Engineer: The target is the addiction module toxin RelE from Prevotella, or possibly one domain of it: MKWNVEFTKEFLRMAKPLWKRYRSLMDDLDEFRKSLTDDPFQGVVLQPGIRKIRMAIKSKGGGKSKGARIITLTFAVDEEKAKVVLLLIYDHNQADTVDRKMVKIVAQRLGYDVDDLQDEGKTK

The starting design is a 67-residue minibinder: MTNDEVVRFILNPETSLDEIERVLEQLPIEDIFEVYFRVKERIGDNPRFAAIKKAFEAVLDRKARRQ

Predicted complex (target, then binder):
């Protein structure tokens, strides 16, 4: 199954300062997107349909543990199509934890209701 | 031009690299990111993408230096 990966405007806005510091970021995000199209069920589940996934930033070094954190939403579009929405990105050292209220506020601003996420993008 | 129109313009094989850079210069960095990912998704394994990618990088580098 191939998942549709969507970059949100908020995600890209947050990516800009990271890219200015770490110029590999565009290539890193290309690789990350390809990984998600094959399998979006990575990282830590914060709640049904919301994940925090680590991504290495090649030009920063230190692998995934010292790289970026990306918050994703996953949900089914229909029985055979699923969608992964890239909601937030930040350097691992910019925040120790991701506040669930911040995730909900950003998602709602972009038109997503995270309280309605019941599936992780698979119905069978 | 909208980001959709920019993507189609870049994918047109008759569009020169100079024209690509000129259009990208008019966009905020965040929109250049969006256009980049959409072009890469649609162009697939086309060898033209290597030159297009260099045009994106040149514009992004110039914009980063102005800030």
């Amino acid at each position: 199954m191939k998942w549709n990966v969507e970059f949100t405007k908020e995600f890209l806005r947050m990516a800009k300062p990271l890219w200015k510091r770490y110029r590999s970021l565009m290539d890193d995000l290309d690789e990350f997107r390809k990984s998600l199209t094959d399998d979006p069920f990575q990282g830590v589940v914060l709640q049904p349909g919301i994940r925090k996934i680590r991504m290495a930033i090649k030009s920063k070094g230190g692998g995934k543990s010292k790289g970026a954190r990306i918050i994703t939403l996953t949900f089914a579009v229909d029985e055979e199509k699923a969608k992964v929405v890239l909601l937030l990105i930040y350097d691992h050292n910019q925040a120790d934890t991701v506040d669930r209220k911040m995730v909900k506020i950003v998602a709602q601003r972009l038109g997503y209701d995270v309280d309605d996420l019941q599936d992780e993008g698979k119905t069978k | 031009m909208t980001n959709d129109e920019v993507v189609r313009f870049i994918l047109n094989p008759e569009t020169s690299l100079d024209e690509i850079e000129r259009v990208l210069e008019q966009l905020p960095i965040e929109d250049i990111f969006e256009v980049y990912f959409r072009v890469k998704e649609r162009i697939g394994d086309n060898p033209r993408f290597a030159a297009i990618k260099k045009a994106f990088e040149a514009v992004l580098d110039r914009k980063a230096r102005r800030q």

How does it sit?

Analyst: It binds through its third and fourth helices. All structures and binding changes here are computed, with no measurement to confirm them. On helix 3, F33 lies against target L12, A15, K16, W19 and M26, and F37 against target F7, M26, L29, D30 and R33. On helix 4, L60 and A64 meet target W19. Around them, binder E30 forms a salt bridge with target K16, D31 and E34 with K9, K53 with D27, and D61 with R23.

Engineer: What does F37→N/E41→K do to the binder's affinity?

Analyst: It lowers predicted affinity sharply. The binder adopts a different pose, in which N37 reaches only target D30, with a hydrogen bond. Binder E41 used to graze target R33, and K41 finds no lasting partner. Losing the nonpolar ring is a plausible cause, but the substitutions aren't separated.

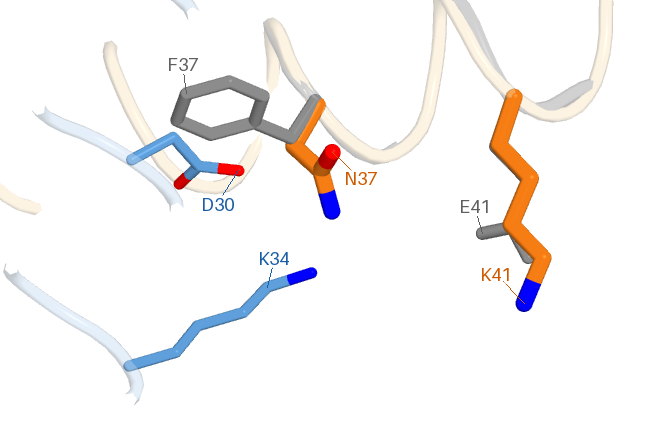
F37→N/E41→K near target D30 and K34, with the old binder laid onto the new pose, old side chains gray, new ones orange and target residues blue. Each close-up shows one of several predicted models, with close polar atoms joined by dashes; the description keeps to bonds found in a majority of the models.

Engineer: With F33→V, would the complex be more or less stable?

Analyst: Far less stable, by prediction. No reliable pose emerges for this mutant. Valine is still hydrophobic, but probably too short to span the surface from target L12 to W19 and M26 as the ring does.

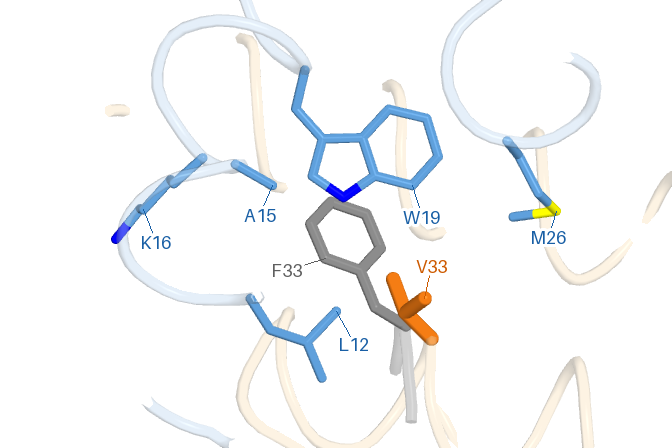
F33→V with target L12, A15, K16, W19 and M26.

Engineer: Is it true that K40→A/F49→W/D61→E would leave binding unaffected?

Analyst: No, binding is predicted to rise. Binder K40 rested on target D30, while A40 only brushes D30 and R33. Binder position 49 has no persistent target contact with either ring, and E61 keeps the salt bridge to target R23. Binder F37 loses its contacts with target R33. None of that explains the gain, and no single substitution can be credited. All three carry forward as the parent sequence, the design that new mutants are built on and compared with.

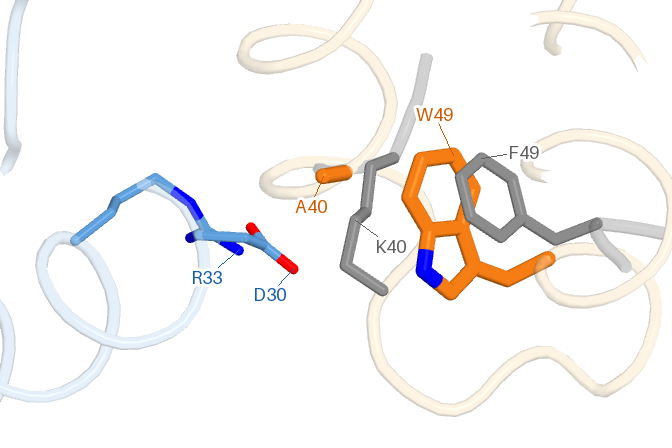
The K40→A and F49→W substitutions, with target D30 and R33.

Engineer: Is E34→Y expected to increase affinity?

Analyst: No real change is expected. In the current parent sequence, E34 only skims target K9 and L12. Tyrosine settles against L12, and binder E30 picks up target R13, but these apparently add little. The parent sequence keeps E34.

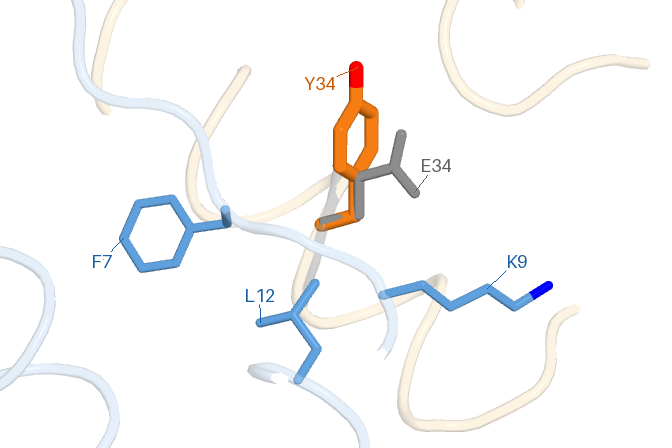
E34→Y with target F7, K9 and L12.

Engineer: Is L60→Q worth making?

Analyst: Probably not, since binding is predicted to fall steeply. Leucine rests on target W19. Glutamine touches target W19, R23 and M26 and hydrogen bonds to the backbone of W19 and Y22. However, binder A64 loses W19, and the bridge from binder E30 to target K16 breaks. The new hydrogen bonds may not repay the cost of taking an amide out of water in a spot suited to leucine.

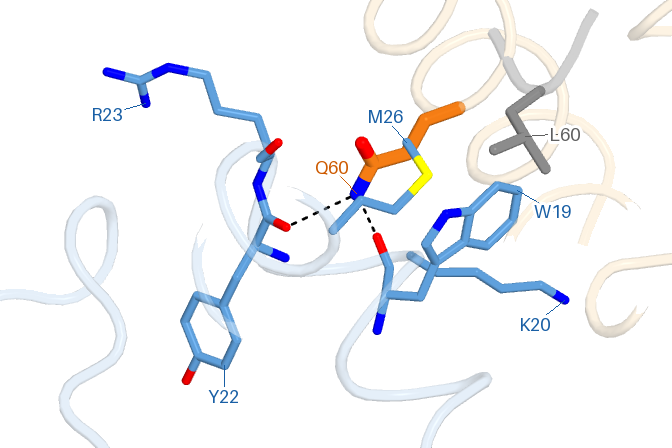
L60→Q with target W19, K20, Y22, R23 and M26.

Engineer: Would you call F33→W beneficial, detrimental or neutral?

Analyst: Strongly detrimental in the prediction. Tryptophan keeps target L12, W19 and M26 and reaches L25, but gives up A15 and K16. Target M26 also trades its contact with binder F37 for one with L60. The larger ring seems to disturb the packing around it. With valine also faring badly, this site appears to need a close fit.

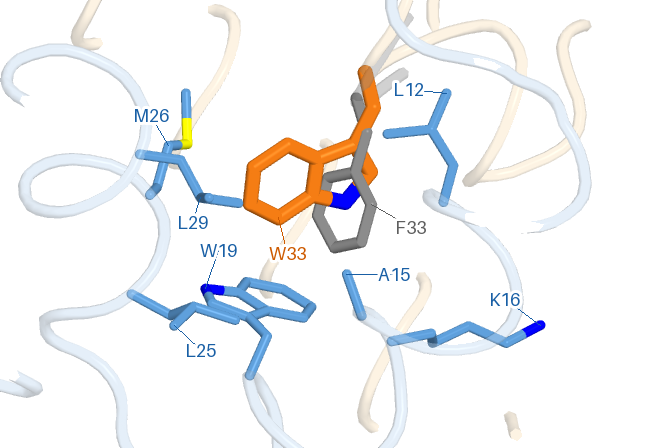
F33→W with target L12, A15, K16, W19, L25, M26 and L29.

Engineer: How does E34→Q affect affinity?

Analyst: Predicted affinity holds steady. Where glutamate made only glancing contact, glutamine lies against target L12 and hydrogen bonds to the backbone of target F7. A bond at the edge of the interface may simply replace one to water. The substitution isn't kept.

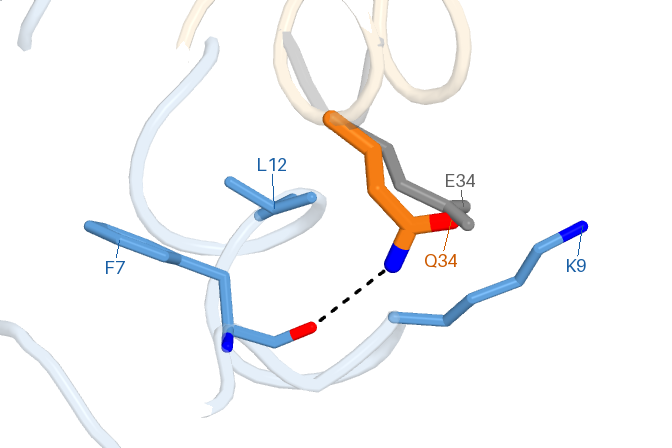
E34→Q with target F7, K9 and L12.

Engineer: Would F37→P make the complex more or less stable?

Analyst: Much less stable, as modelled, with no dependable pose. Proline removes the ring that covers target F7, M26, L29 and D30. It also lacks the backbone NH that a helix needs, so it may distort binder helix 3 as well.

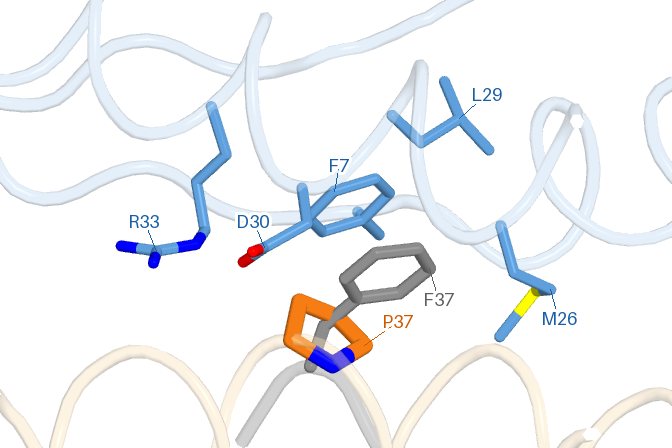
F37→P with target F7, M26, L29, D30 and R33.

Engineer: Would E34→P leave binding unaffected?

Analyst: No, predicted binding drops heavily, and the binder can't be placed with confidence. E34 hardly engages target K9 and L12, and both tyrosine and glutamine are tolerated there. That points to the backbone: proline probably disrupts the helix right beside binder F33.

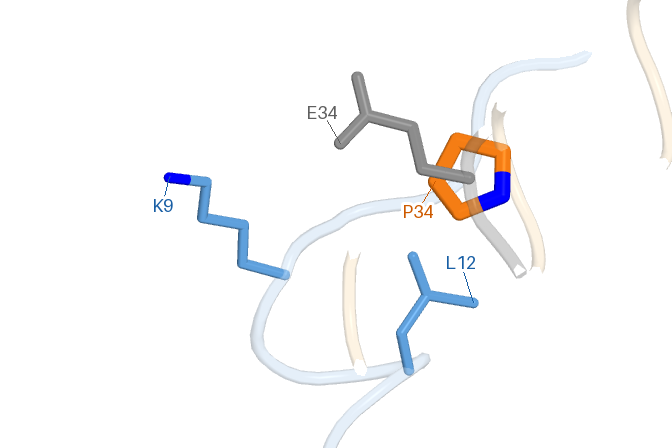
E34→P with target K9 and L12.

Engineer: Should F37→V/E41→Q/L60→A increase affinity?

Analyst: No, a decrease is expected. The pose shifts, and V37 touches target F7 and L12, without the ring's contacts to M26, L29 and D30. Q41 goes beyond glutamate's faint contacts to meet target E6 and F7, hydrogen bonding to the F7 backbone. A60 still touches target W19. Binder F33 gains target L25 and L29, and binder Y36 bonds to the target M26 backbone, but binder I29, E30 and F33 all lose target K16. The smaller side chains may let the binder slide, though the blame can't be divided.

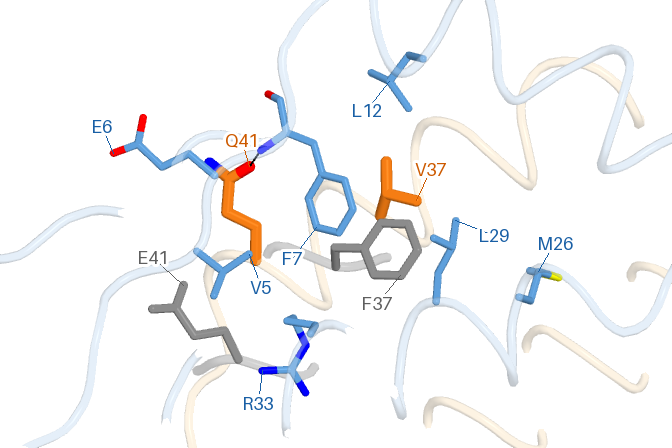
The F37→V and E41→Q substitutions, with target V5, E6, F7, L12, M26, L29 and R33.

Engineer: I'm thinking about F33→I/F37→M. Worth it?

Analyst: Probably not, as a large loss of binding is predicted. Both rings that flank target M26 are gone, and no trustworthy pose remains. Hydrophobicity alone seems insufficient, but this doesn't show how methionine would fare by itself.

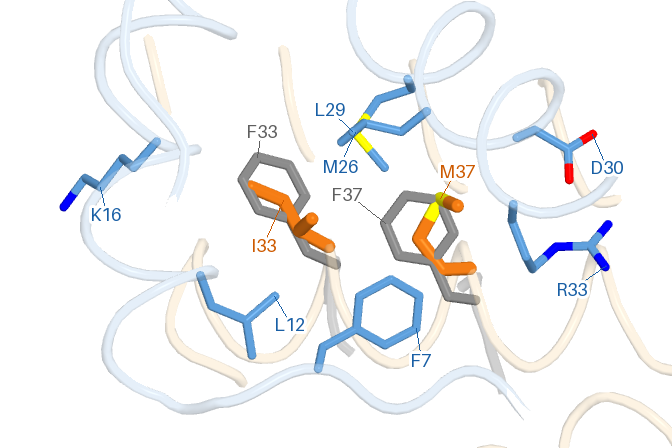
F33→I/F37→M with target F7, L12, K16, M26, L29, D30 and R33.

Engineer: Which label fits F33→R/F37→I/A64→S: beneficial, detrimental or neutral?

Analyst: Severely detrimental, by prediction, and the pose is unresolved. Arginine brings a positive charge to a largely nonpolar site beside target K16, which could be costly. But isoleucine also changes the shape facing target F7 and L29, and serine adds polarity by target W19, so any of them could contribute.

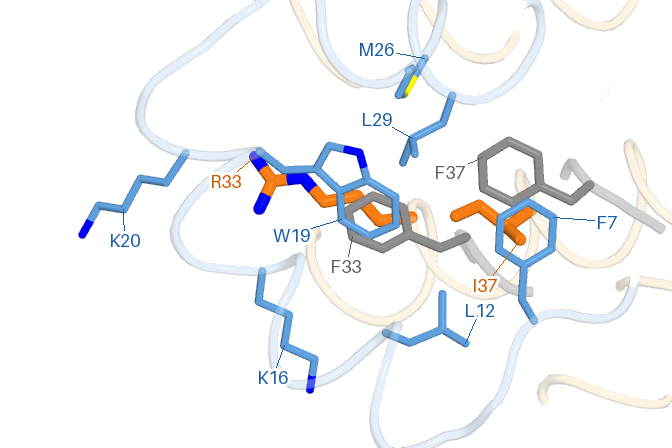
The F33→R and F37→I substitutions, with target F7, L12, K16, W19, K20, M26 and L29.

Engineer: What does F37→Y/E41→P/K53→I do to affinity?

Analyst: It greatly lowers predicted affinity, leaving no convincing pose. Tyrosine adds a hydroxyl to the ring facing target F7 and L29, proline enters binder helix 3, and isoleucine can't keep K53's salt bridge to target D27. Each is a possible cause.

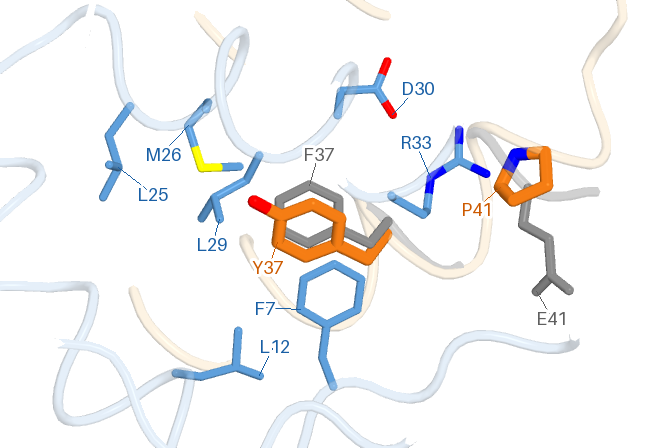
The F37→Y and E41→P substitutions, with the mutant laid onto the parent sequence's pose near target F7, L12, L25, M26, L29, D30 and R33.

Engineer: If F37→A/E61→Y went in, would the complex be more or less stable?

Analyst: The computed complex is far less stable, and its arrangement is uncertain. Alanine would leave much of the space by target F7, M26 and L29 empty, while tyrosine removes the charge paired with target R23. The two effects can't be told apart.

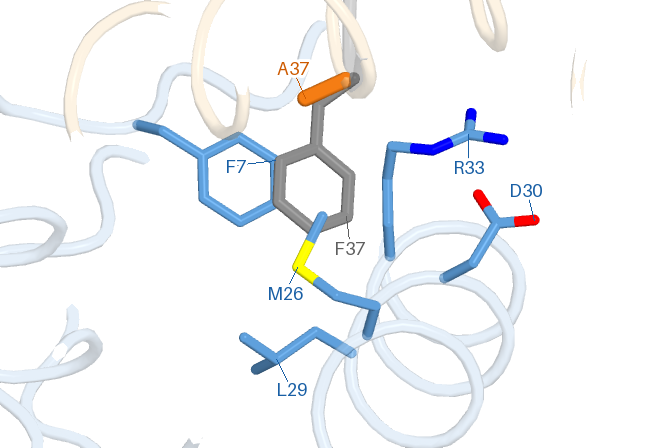
The F37→A substitution, with the mutant laid onto the parent sequence's pose near target F7, M26, L29, D30 and R33.

Engineer: Is binding unaffected by E30→P/E34→Y?

Analyst: No, it is predicted to rise. Binder E30 touched target L12 and formed a salt bridge with K16. P30 gives up that bridge and nestles against target L12 and R13, while Y34 also rests on L12. E34→Y alone was neutral, so the gain likely comes from proline or from the pairing. Position 30 is in the first turn of helix 3, where proline can steady the backbone without breaking a helical hydrogen bond. Both substitutions join the parent sequence.

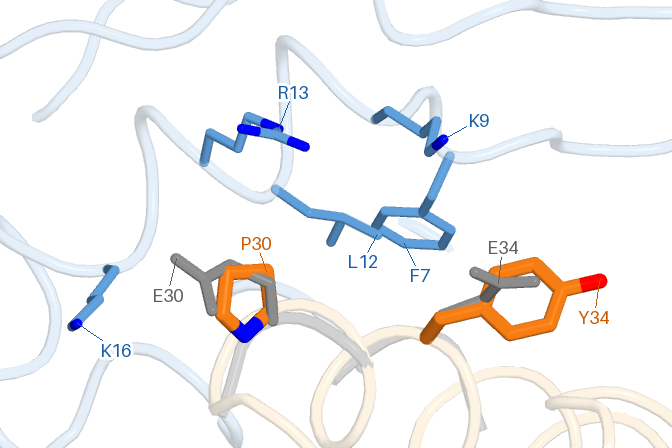
E30→P/E34→Y with target F7, K9, L12, R13 and K16.

Engineer: Is Q67→E expected to raise affinity?

Analyst: No, it is expected to stay about level. The binder's last residue trades a hydrogen bond to target K16 for a salt bridge, and its backbone bonds to target K20. Meanwhile, binder F37 loses a contact it has with target L12 in this parent sequence. An exposed charge pair at a mobile chain end may be worth little. Q67 stays.

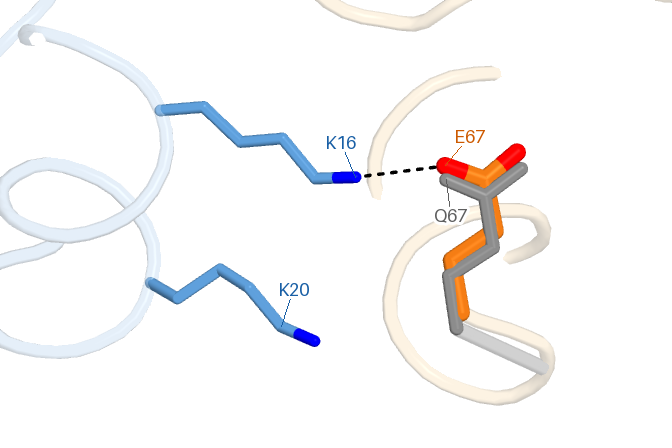
Q67→E with target K16 and K20.

Engineer: What about F37→L? Worth it?

Analyst: Probably yes, since a gain in binding is predicted. Leucine keeps the ring's contacts with target F7, M26, L29 and D30, though it and binder F33 both lack contact with target L12 afterward. Binder Y36 gains a hydrogen bond to target D27, and binder E41 comes to rest on target R33. Leucine may fill the site while letting its neighbors settle closer, so an aromatic ring seems unnecessary here. L37 enters the parent sequence.

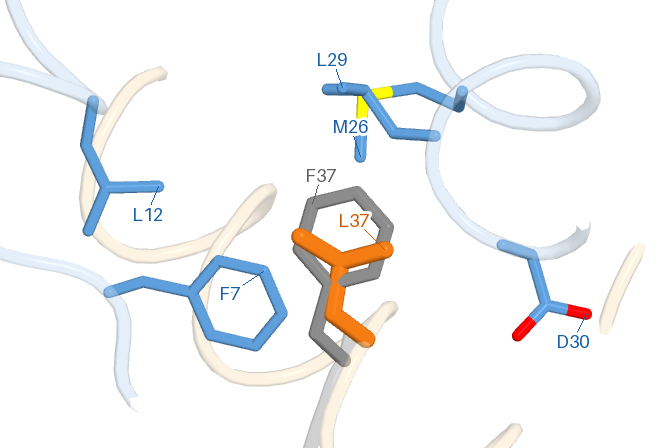
F37→L with target F7, L12, M26, L29 and D30.

Engineer: Is L37→D/K53→R/L60→I beneficial, detrimental or neutral?

Analyst: Highly detrimental in the prediction, with no credible pose. Aspartate would put a negative charge against nonpolar target F7, M26 and L29 and beside acidic D30, making it the likeliest cause. Arginine keeps the charge facing target D27 and isoleucine stays nonpolar by target W19, but neither is tested alone. The parent sequence stands.

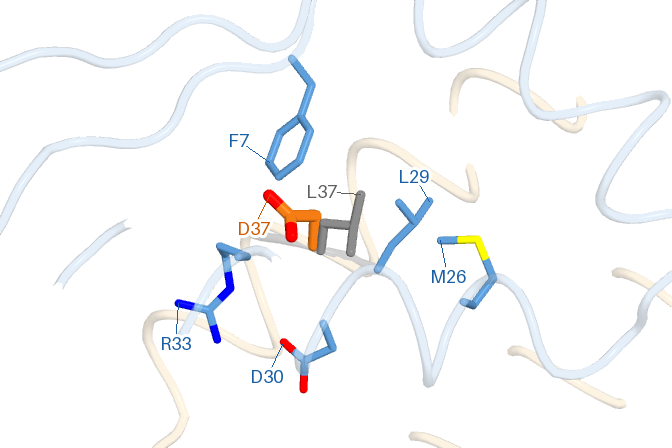
The L37→D substitution, with the mutant laid onto the parent sequence's pose near target F7, M26, L29, D30 and R33.

Engineer: Which design is best overall?

Analyst: The one carrying E30→P/E34→Y/F37→L/K40→A/F49→W/D61→E, which has a confidently modelled interface and is predicted to bind far better than the start: MTNDEVVRFILNPETSLDEIERVLEQLPIPDIFYVYLRVAERIGDNPRWAAIKKAFEAVLERKARRQ

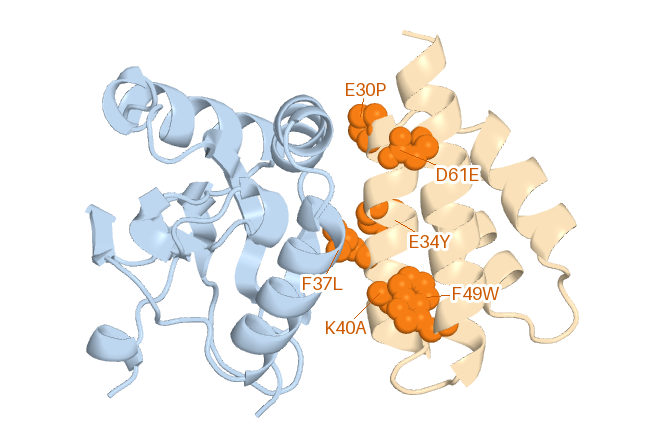
The whole final complex, with the target pale blue, the binder pale orange and side chains that differ from the start as orange spheres.

Engineer: So what does this target want from a binder?

Analyst: The predictions favor well-fitted nonpolar side chains over target F7, W19, M26 and L29. Binder position 33 prefers phenylalanine to both the smaller valine and the larger tryptophan. Position 37 does best with leucine, followed by phenylalanine, and position 60 favors leucine over glutamine against target W19. Proline at 30 with tyrosine at 34 suits the edge by target L12 and R13.

The best design also keeps binder K53 paired with target D27 and binder E61 with target R23, though neither bridge's worth is isolated. Extra polar contacts from positions 34 and 67 bring no predicted gain. The predictions argue against proline in the middle of helix 3, and against polar or very small side chains at 33, 37 and 60, although much of that last evidence comes from combined substitutions.